How an antibody grips the toxin RelG, one mutation at a time

The target here is toxin RelG, a small bacterial protein, in a form from unclassified Bacteroidales. The antibody covers a compact surface where an edge of β-strand lies beside two helices. The strand and the inward faces of the helices offer greasy side chains, the helices add charged ones around them, and a nearby loop exposes some of its backbone. A good binder has to satisfy all three kinds of surface at once. Both the structures and the effects are computed, not measured: each effect comes from comparing how a structure prediction model rates the interfaces.

Target, toxin RelG: MYNVIFSKKAEKMLNKLPNDYYRLIKRHISSLEQNPRPFGYCKLVGSDDKYRIRTGDYRVVYSIKDDVLTVKVIKIDHRSEVYRV

Starting antibody, heavy and light variable domains: VH: DVQLQESGPSLVKPSQTLSLTCSVTGDSIMSNKWSWIRKFPGNRLEYMGYVKFFDETFYNPSLKSRISITRDTSKNQYYLDLNSVTTEDTATYYCANGPLFYWGQGTLVTVSA VL: DIVLTQSPATLSVTPGNSVSLSCRASQSVGKALHWYQQKSHESPRLLIKYISLRASGIPSRFRGRGRGTRFRLSINSVETEDFGMYFCQQLNTRLPTFGGGTKLEIK

Here is the predicted structure of the unmutated complex.
């Protein structure tokens, strides 16, 4: 199983989520422990190590380090937000 | 650097509840997993369980009816409650982070009449 | 549950010699296999994480290797401070399990 860790940014967003999205994102993040490359994941453009999954109106951006079995949840964004720098 | 420190009583009577606190510094317990492990006389280690993000828990099936692990994110502390103890629960109790890389110093708990 | 069997139970060695400790898993643990040292009245000290990665501050005389179900911890040129208990531990499943340990003692 992969160890799942959160950035401070991701922790703050988890506290702000509407309840129905909180439950759904909770399930999807927890599932990354068994499978960090679930159906519907994709690699972020311009990145070698960052991935995303969509959860309703939100995206979960994360990285995978297979050699140390670690997934880092980097951020959780609403779909309408500007795709970052 | 993550640091963990166990606290609680060193002596508990049979049939009572063993209650321990783990105080964590250097990381937030709001995310990740936070574990309890015990070492019996004779050096056998037993994983007891964890509390993780979203307050979800996992307990060793051997302890499932007796164990509770909770957290208080405002204090950056998490807790072990082990109900209905017997002398067989005499052990050194450790708290540790999710991958078990950082361990507390351990606290010996003796269950005796 | 994944059972970890360590052998030998006790290993006697003269300081300066090298040793190899065995850990065998009842089923594959992938890379989630770690090694700890524990001396009397101390907490476990992480030596090797993920089969072969030394933890911070661990001397290079400690080396881990293995894959699947068979793992070894090597200690080159054993020093007097190395005597104590050594445990393997797996975290491939929800229930982490520990080996029974190998006691490394002076010959």
């Amino acid at each position: 199983m992969y160890n799942v860790i959160f950035s401070k940014k991701a922790e703050k967003m988890l506290n702000k989520l509407p309840n129905d999205y909180y439950r759904l994102i909770k399930r999807h993040i927890s599932s990354l422990e068994q499978n960090p490359r679930p159906f519907g994941y994709c690699k972020l453009v311009g990145s070698d190590d960052k991935y995303r999954i969509r959860t309703g109106d939100y995206r979960v951006v994360y990285s995978i380090k297979d050699d140390v079995l670690t997934v880092k949840v980097i951020k959780i964004d609403h779909r309408s937000e500007v795709y970052r720098v | 650097d993550v640091q963990l420190q166990e606290s609680g009583p060193s002596l508990v009577k049979p049939s009572q509840t063993l209650s321990l606190t783990c105080s964590v510094t250097g990381d937030s317990i709001m995310s990740n997993k936070w574990s309890w492990i015990r070492k019996f006389p004779g050096n056998r280690l037993e994983y007891m369980g964890y509390v993780k993000f979203f307050d979800e828990t996992f307990y060793n099936p051997s302890l499932k009816s007796r164990i509770s692990i909770t957290r208080d994110t405002s204090k950056n502390q998490y807790y072990l409650d082990l109900n209905s103890v017997t002398t067989e629960d005499t052990a050194t109790y450790y708290c540790a982070n999710g991958p078990l890389f950082y361990w507390g110093q351990g606290t010996l708990v003796t269950v005796s009449a | 549950d994944i059972v970890l069997t360590q052998s030998p139970a006790t290993l006697s060695v003269t300081p300066g010699n090298s040793v190899s400790l065995s850990c065998r898993a009842s089923q594959s643990v992938g890379k989630a296999l770690h090694w700890y040292q524990q001396k009397s009245h101390e907490s476990p000290r992480l030596l090797i994480k993920y089969i072969s990665l030394r933890a911070s501050g661990i001397p290079s005389r400690f080396r881990g290797r293995g894959r699947g179900t068979r793992f070894r911890l090597s200690i080159n040129s054993v020093e007097t401070e190395d005597f104590g208990m050594y445990f393997c531990q797996q975290l491939n499943t929800r229930l982490p399990t520990f080996g029974g340990g190998t006691k490394l003692e002076i010959k």

Residues are numbered sequentially along each chain. In the starting model the heavy chain does most of the work. Its F53 lies against the target's V4 and F6 on the strand, and F54 sits among L14, Y22 and K26 on the helices. Heavy K33 and K52 both form salt bridges with the target's E33, while heavy E56 pairs with K26. Heavy M30 and S31 reach E11, and heavy N32 rests on I5. The light chain adds two contacts at the edge: Y50 at the V68 loop and R94 at M1.

The first variant carries a single light-chain mutation, R94Y. R94 sits in the third CDR loop and lies against the target's M1. The variant ranks level with the starting antibody, which remains the best design so far. The new tyrosine makes no steady contact with the target, and heavy S31 also loses its packing on F6. Since giving up the M1 contact costs so little, arginine was probably contributing little there.

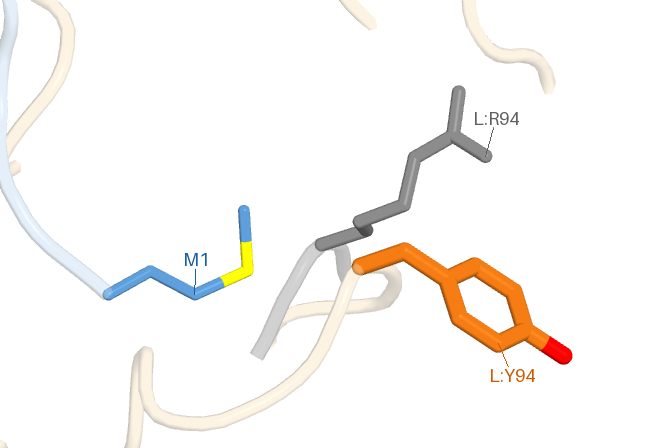
Close-up of light R94Y with the target's M1; the old side chain is gray, the new one orange and the target's residues blue. Throughout, dashed lines are the polar contacts of just the one model drawn; the text follows the consensus of the predictions, so the two can differ.

Next come two mutations in the second heavy CDR, F53V and E56N. F53 covers V4 and F6, and E56 holds K26 through a salt bridge. Together the changes are computed to be unfavorable, so the starting antibody is kept. The model gives no reliable placement for either new side chain. Valine is smaller than phenylalanine and asparagine carries no charge, so both likely offer less to their neighbors, but the pair cannot be separated here.

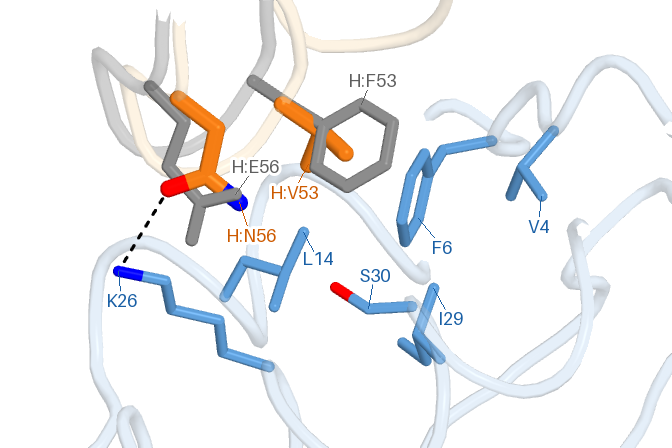
Close-up of heavy F53V and E56N with the target's V4, F6, L14, K26, I29 and S30.

The following variant has one mutation, N32S, in the first heavy CDR. N32 rests against I5 on the target's strand. With serine in its place the complex is predicted to be more stable, and this variant becomes the best design so far. S32 hydrogen-bonds to N3, and its backbone pairs with the backbone of V4. A small polar residue seems to suit this stretch of strand, perhaps because it can sit close without crowding.

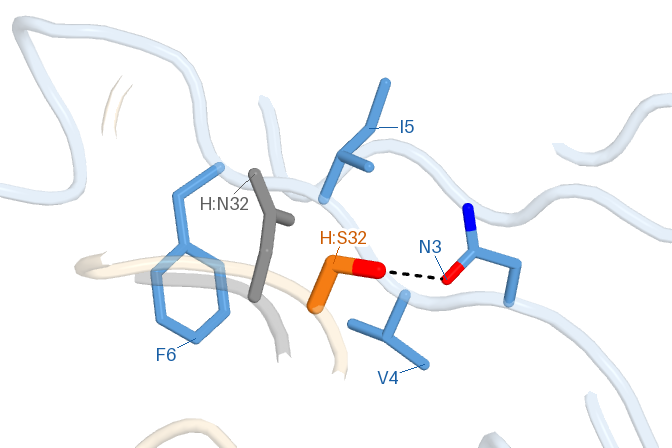
Close-up of heavy N32S with the target's N3, V4, I5 and F6.

On that design, heavy F53 touches S30 and E33 as well as V4 and F6. The next mutation is F53L, which exchanges one greasy side chain for another. It ranks far lower, and the N32S design stays in place. The leucine has no dependable position in the model. Because leucine is also hydrophobic, greasiness alone does not appear to be enough; the larger, flat aromatic ring of phenylalanine may be what fills this site.

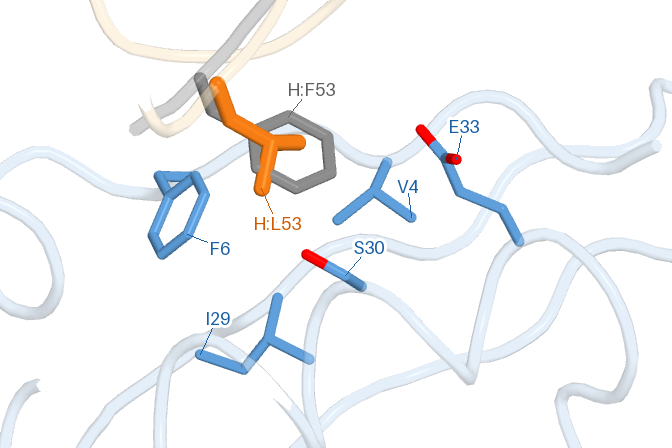
Close-up of heavy F53L with the target's V4, F6, I29, S30 and E33.

Attention shifts to the light chain with Y50R, in its second CDR. Y50 lies against V68 and L69, and its side chain hydrogen-bonds to the backbone of V68. Arginine here is expected to reduce affinity, and the best design so far does not change. R50 only grazes D67 and L69. Heavy S31 trades its packing on F6 for a hydrogen bond to that residue's backbone, but this does not make up the difference. The likely cost is the lost hold on the V68 loop.

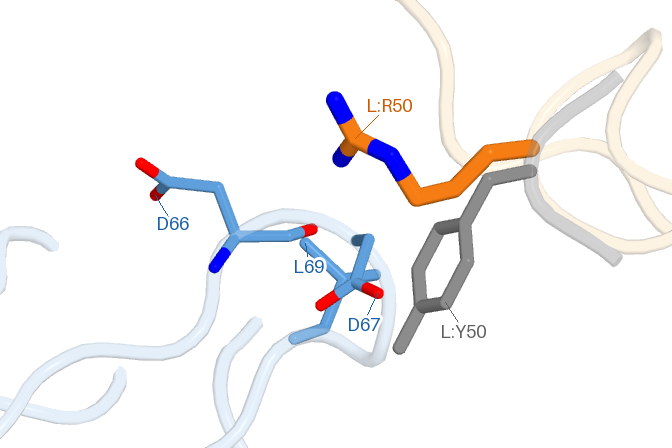
Close-up of light Y50R with the target's D66, D67 and L69, the old binder laid onto the new pose.

A broader variant combines heavy S32E and F54H with light K31H and T93L. Before the change, S32 bonds to N3 and V4, and F54 packs among L14, Y22, K26 and I29. Light K31 and T93 have only marginal contacts, with D66 and D67 and with M1 respectively. The combination is predicted to destabilize the complex severely, and it is not carried forward. None of the four new residues has a trustworthy position. Histidine is more polar than phenylalanine and so a poorer match for the greasy pocket around F54, which may be part of the trouble, though four simultaneous changes leave the blame unassigned.

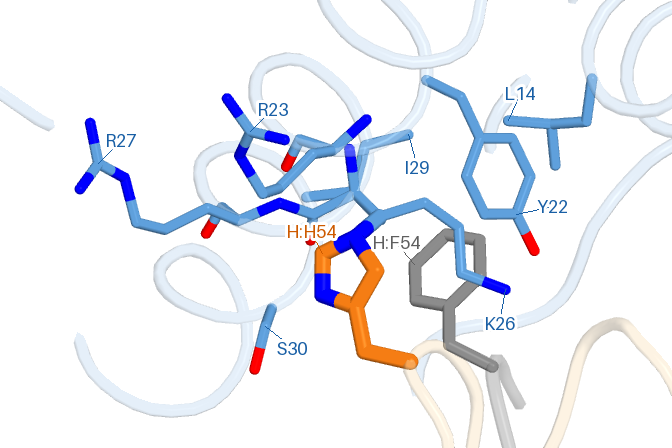
Close-up of heavy F54H with the target's L14, Y22, R23, K26, R27, I29 and S30.

Another set of four follows: heavy S28T, F53W and E56R, with light K31R. S28 sits at the fringe near E11, F53 covers the strand and the E33 end of the helix, E56 pairs with K26, and K31 lies near D66 and D67. This variant also ranks far lower, leaving the N32S design as the best so far. Again the model cannot place the new side chains with any assurance. One plausible contributor is the reversed charge at position 56, where arginine would face the target's like-charged K26, but nothing here isolates it from the other three.

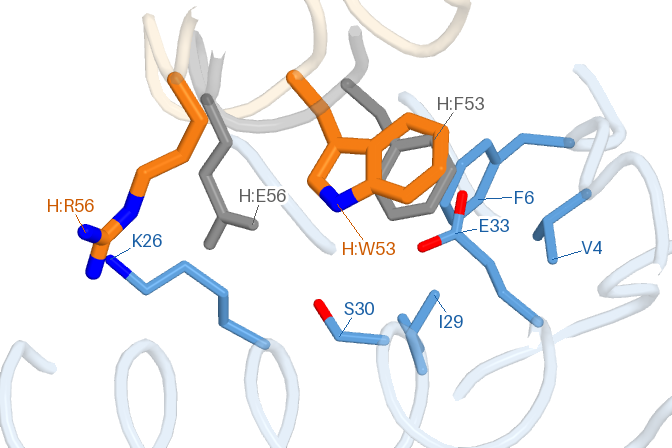
Close-up of heavy F53W and E56R with the target's V4, F6, K26, I29, S30 and E33.

Heavy F53 is then mutated alone, to aspartate. The phenylalanine still touches V4, F6, S30 and E33. F53D is computed to be strongly unfavorable, so F53 remains. The modelled pose is not dependable enough to say where D53 goes. The chemistry offers a simple inference: a negative charge is badly suited to greasy V4 and F6, and E33 close by is negative too.

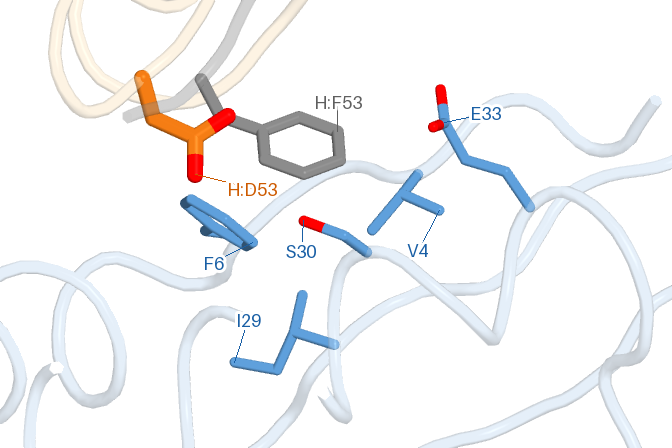
Close-up of heavy F53D with the target's V4, F6, I29, S30 and E33, the variant laid onto the earlier design's pose.

Heavy E56F and light A32G are tested together. E56 packs on K26 and forms a salt bridge with it, while A32 barely reaches L69. The pair is expected to reduce affinity, and the best design so far holds. F56 still lies on K26 but cannot form the salt bridge, and G32 has no steady contact. Heavy S31 gains a hydrogen bond to the backbone of F6. The missing charge pair may explain the drop, though this variant alone cannot rule out a cost from A32G.

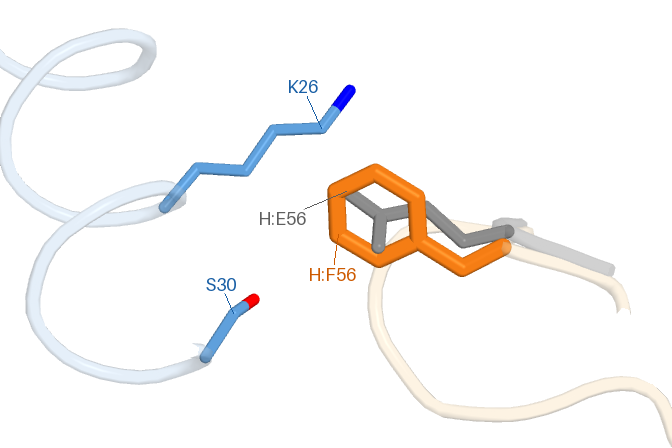
Close-up of heavy E56F with the target's K26 and S30.

Position 56 changes again in a variant with heavy M30F and E56I. M30 packs on E11 and L14, and E56 still pairs with K26. This time the prediction shows no clear difference, and the N32S design is retained. F30 keeps both of M30's contacts and adds F6, while I56 packs on K26 without a salt bridge. Elsewhere, S31 swaps packing on F6 for a hydrogen bond to its backbone, and K33 loses its salt bridge with E33. The wider greasy contact from F30 may be offsetting the lost charge pairs.

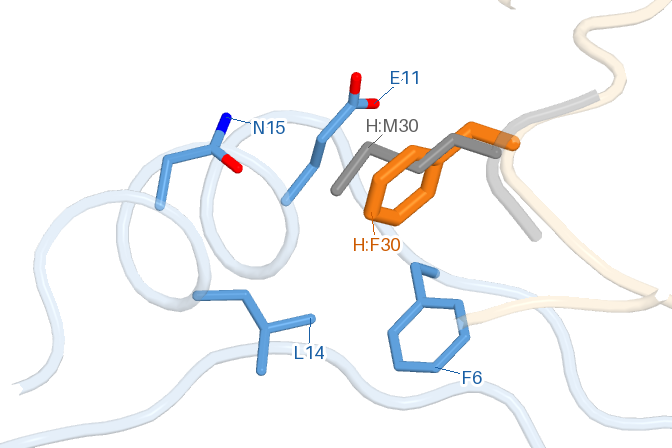
Close-up of heavy M30F with the target's F6, E11, L14 and N15.

The next variant pairs heavy M30S with S32L. M30 lies on E11 and L14, and S32 bonds to N3 and V4. It ranks lower, so neither mutation is kept. S30 only brushes E11, and L32 packs on I5 but no longer makes the hydrogen bonds. S31 moves its packing from I5 to E11, and F53 loses its contact with E33. A greasy contact at 32 seems a poor exchange for the polar ones, although the shrunken residue at 30 could be just as responsible.

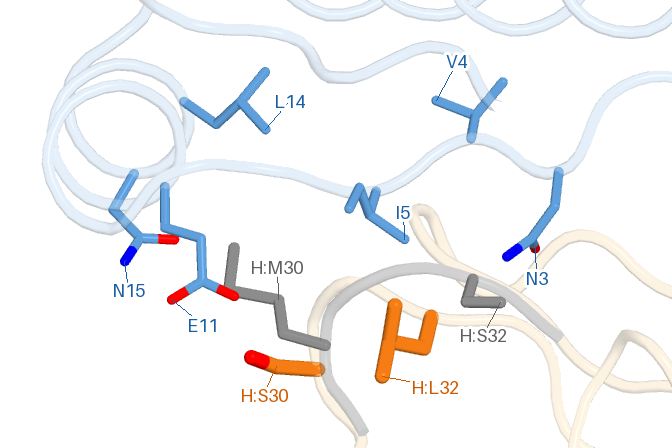
Close-up of heavy S32L and M30S with the target's N3, V4, I5, E11, L14 and N15.

M30F returns, now beside heavy S28R. S28 barely meets E11, and M30 packs on E11 and L14. The two mutations together are predicted to stabilize the complex, and the result is the new best design so far. R28 forms a salt bridge with E11, packs on K8 and hydrogen-bonds to the backbone of F6. F30 again reaches F6, E11 and L14, and S31 bonds to the backbone of F6. In return, E56 loses its packing and salt bridge with K26. The opposite charges of R28 and E11 probably help, but no variant tests R28 without F30.

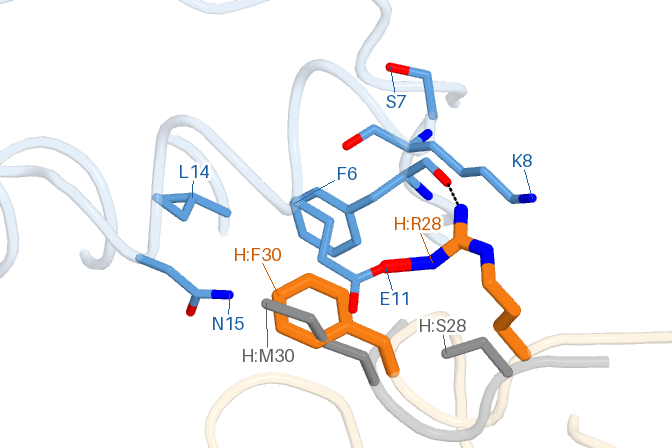
Close-up of heavy M30F and S28R with the target's F6, S7, K8, E11, L14 and N15.

Four heavy-chain mutations are then made on this design: R28S, S32N, W34S and E56I. R28 holds E11, K8 and F6, S32 bonds to N3 and V4, E56 barely touches K26 and S30, and W34 has no steady target contact. The variant ranks far lower, and the design with R28 and F30 stands. S28 and N32 make only marginal contacts, I56 packs on K26, and F53 and F54 lose their contacts with E33 and F6. Losing the charge pairing at E11 likely hurts. The contacts do not reveal what W34S contributes.

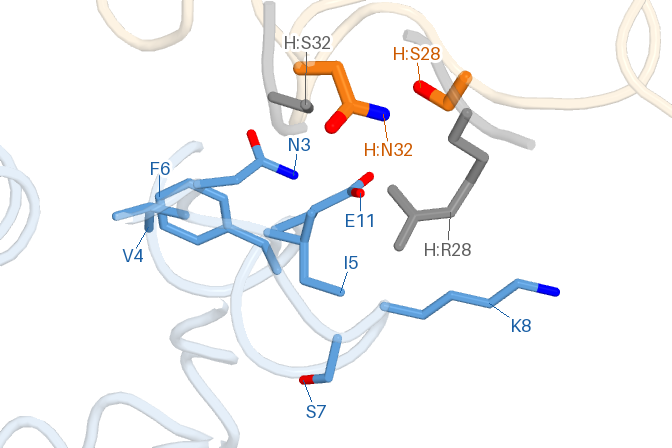
Close-up of heavy R28S and S32N with the target's N3, V4, I5, F6, S7, K8 and E11.

Another variant combines heavy R28K, S31N and F54W with light Y50H. R28 has the contacts just described, S31 packs on I5 and bonds to the backbone of F6, F54 packs among F6, L14, K26 and I29, and Y50 holds the V68 loop. The set is computed to be highly unfavorable, and the best design so far is unchanged. None of the replacements can be placed with confidence. Lysine keeps the positive charge at 28, so lost charge is not an obvious cause; the extra bulk of tryptophan at 54 might be, but the mutations are not separated.

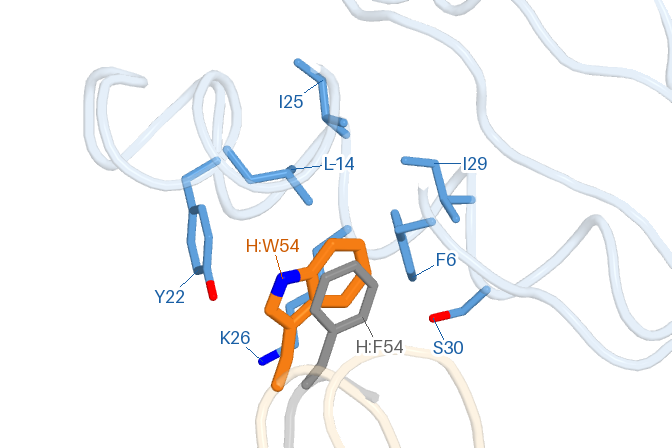
Close-up of heavy F54W with the target's F6, L14, Y22, I25, K26, I29 and S30.

The next four mutations are heavy I29V and P99R with light L33F and Y50E. I29 and L33 have no steady target contact, P99 barely touches N3, and Y50 packs on V68 and L69 and bonds to the backbone of V68. This combination is expected to enhance affinity, and it becomes the best design so far. R99 now hydrogen-bonds to the backbone of both V68 and L69, while E50 touches nothing steadily. The heavy chain may thus be taking over the grip on this loop that Y50 once supplied. The shares of the other mutations remain unknown.

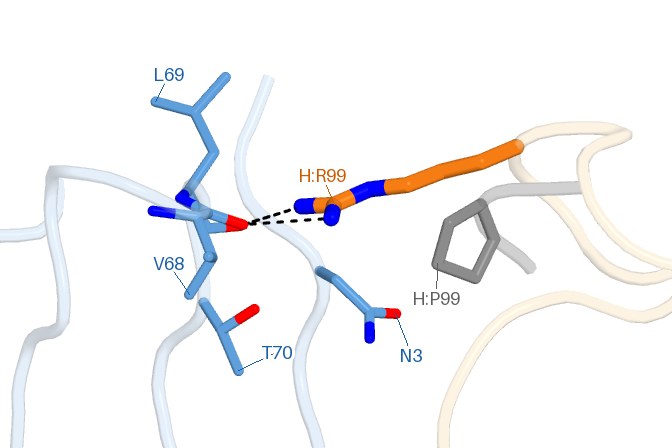
Close-up of heavy P99R with the target's N3, V68, L69 and T70.

Light A32G is now tried alone. On this design, A32 has no steady contact with the target. The mutation makes no clear difference, and the design before it is kept. G32 makes no steady contact either, which fits so small a change at a site away from the interface.

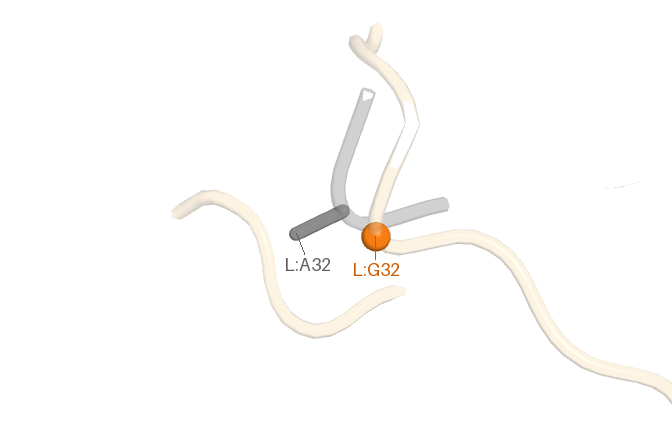
Close-up of light A32G, where no target residue is close enough to be drawn.

The overall best is therefore the design with heavy S28R, I29V, M30F, N32S and P99R and light L33F and Y50E. It ranks far above the starting antibody, though its modelled interface earns only moderate confidence.

Final antibody, heavy and light variable domains: VH: DVQLQESGPSLVKPSQTLSLTCSVTGDRVFSSKWSWIRKFPGNRLEYMGYVKFFDETFYNPSLKSRISITRDTSKNQYYLDLNSVTTEDTATYYCANGRLFYWGQGTLVTVSA VL: DIVLTQSPATLSVTPGNSVSLSCRASQSVGKAFHWYQQKSHESPRLLIKEISLRASGIPSRFRGRGRGTRFRLSINSVETEDFGMYFCQQLNTRLPTFGGGTKLEIK

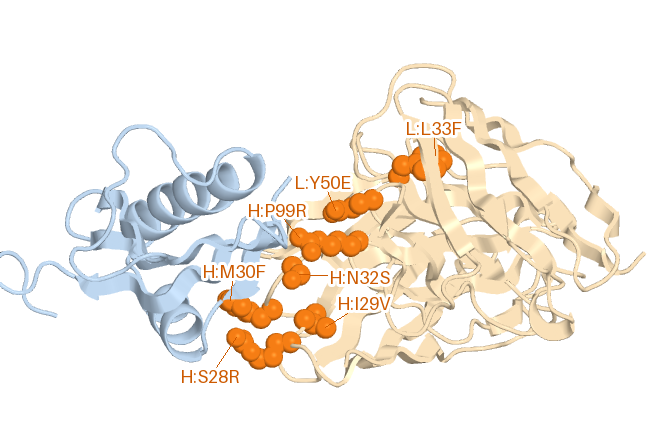
The whole final complex, with the target in pale blue, the binder in pale orange and the side chains that differ from the start as orange spheres.

What does this target want from a binder? The predictions favor an aromatic anchor at heavy 53, over V4 and F6. Phenylalanine is the best residue seen there: leucine and aspartate each do far worse alone, and valine and tryptophan appear only in losing combinations. Phenylalanine is also favored at heavy 54, among F6, L14, Y22, K26 and I29, although histidine and tryptophan were tested only alongside other changes.

At heavy 32, the predictions favor a small polar residue that can bond to N3 and V4. Serine beats asparagine directly; leucine and glutamate fare badly, but in company. Near E11, arginine at 28 and phenylalanine at 30 work well as a pair, with their separate shares unresolved. Lysines at 33 and 52 suit the acidic E33, but neither was varied, so their value is inferred from contacts alone.

At the V68 loop, the predictions favor a side chain that can bond to the exposed backbone. Light Y50 does this at first, and heavy R99 does it in the final design. Replacing Y50 with arginine alone is unfavorable, while glutamate is tolerated in the combination that brings in R99. Heavy E56 can pair with K26, yet the best designs manage without that salt bridge, so it looks helpful rather than essential. Above all, the predictions advise against shrinking or charging the aromatic center at 53, and against giving up polar contacts with the strand for more grease.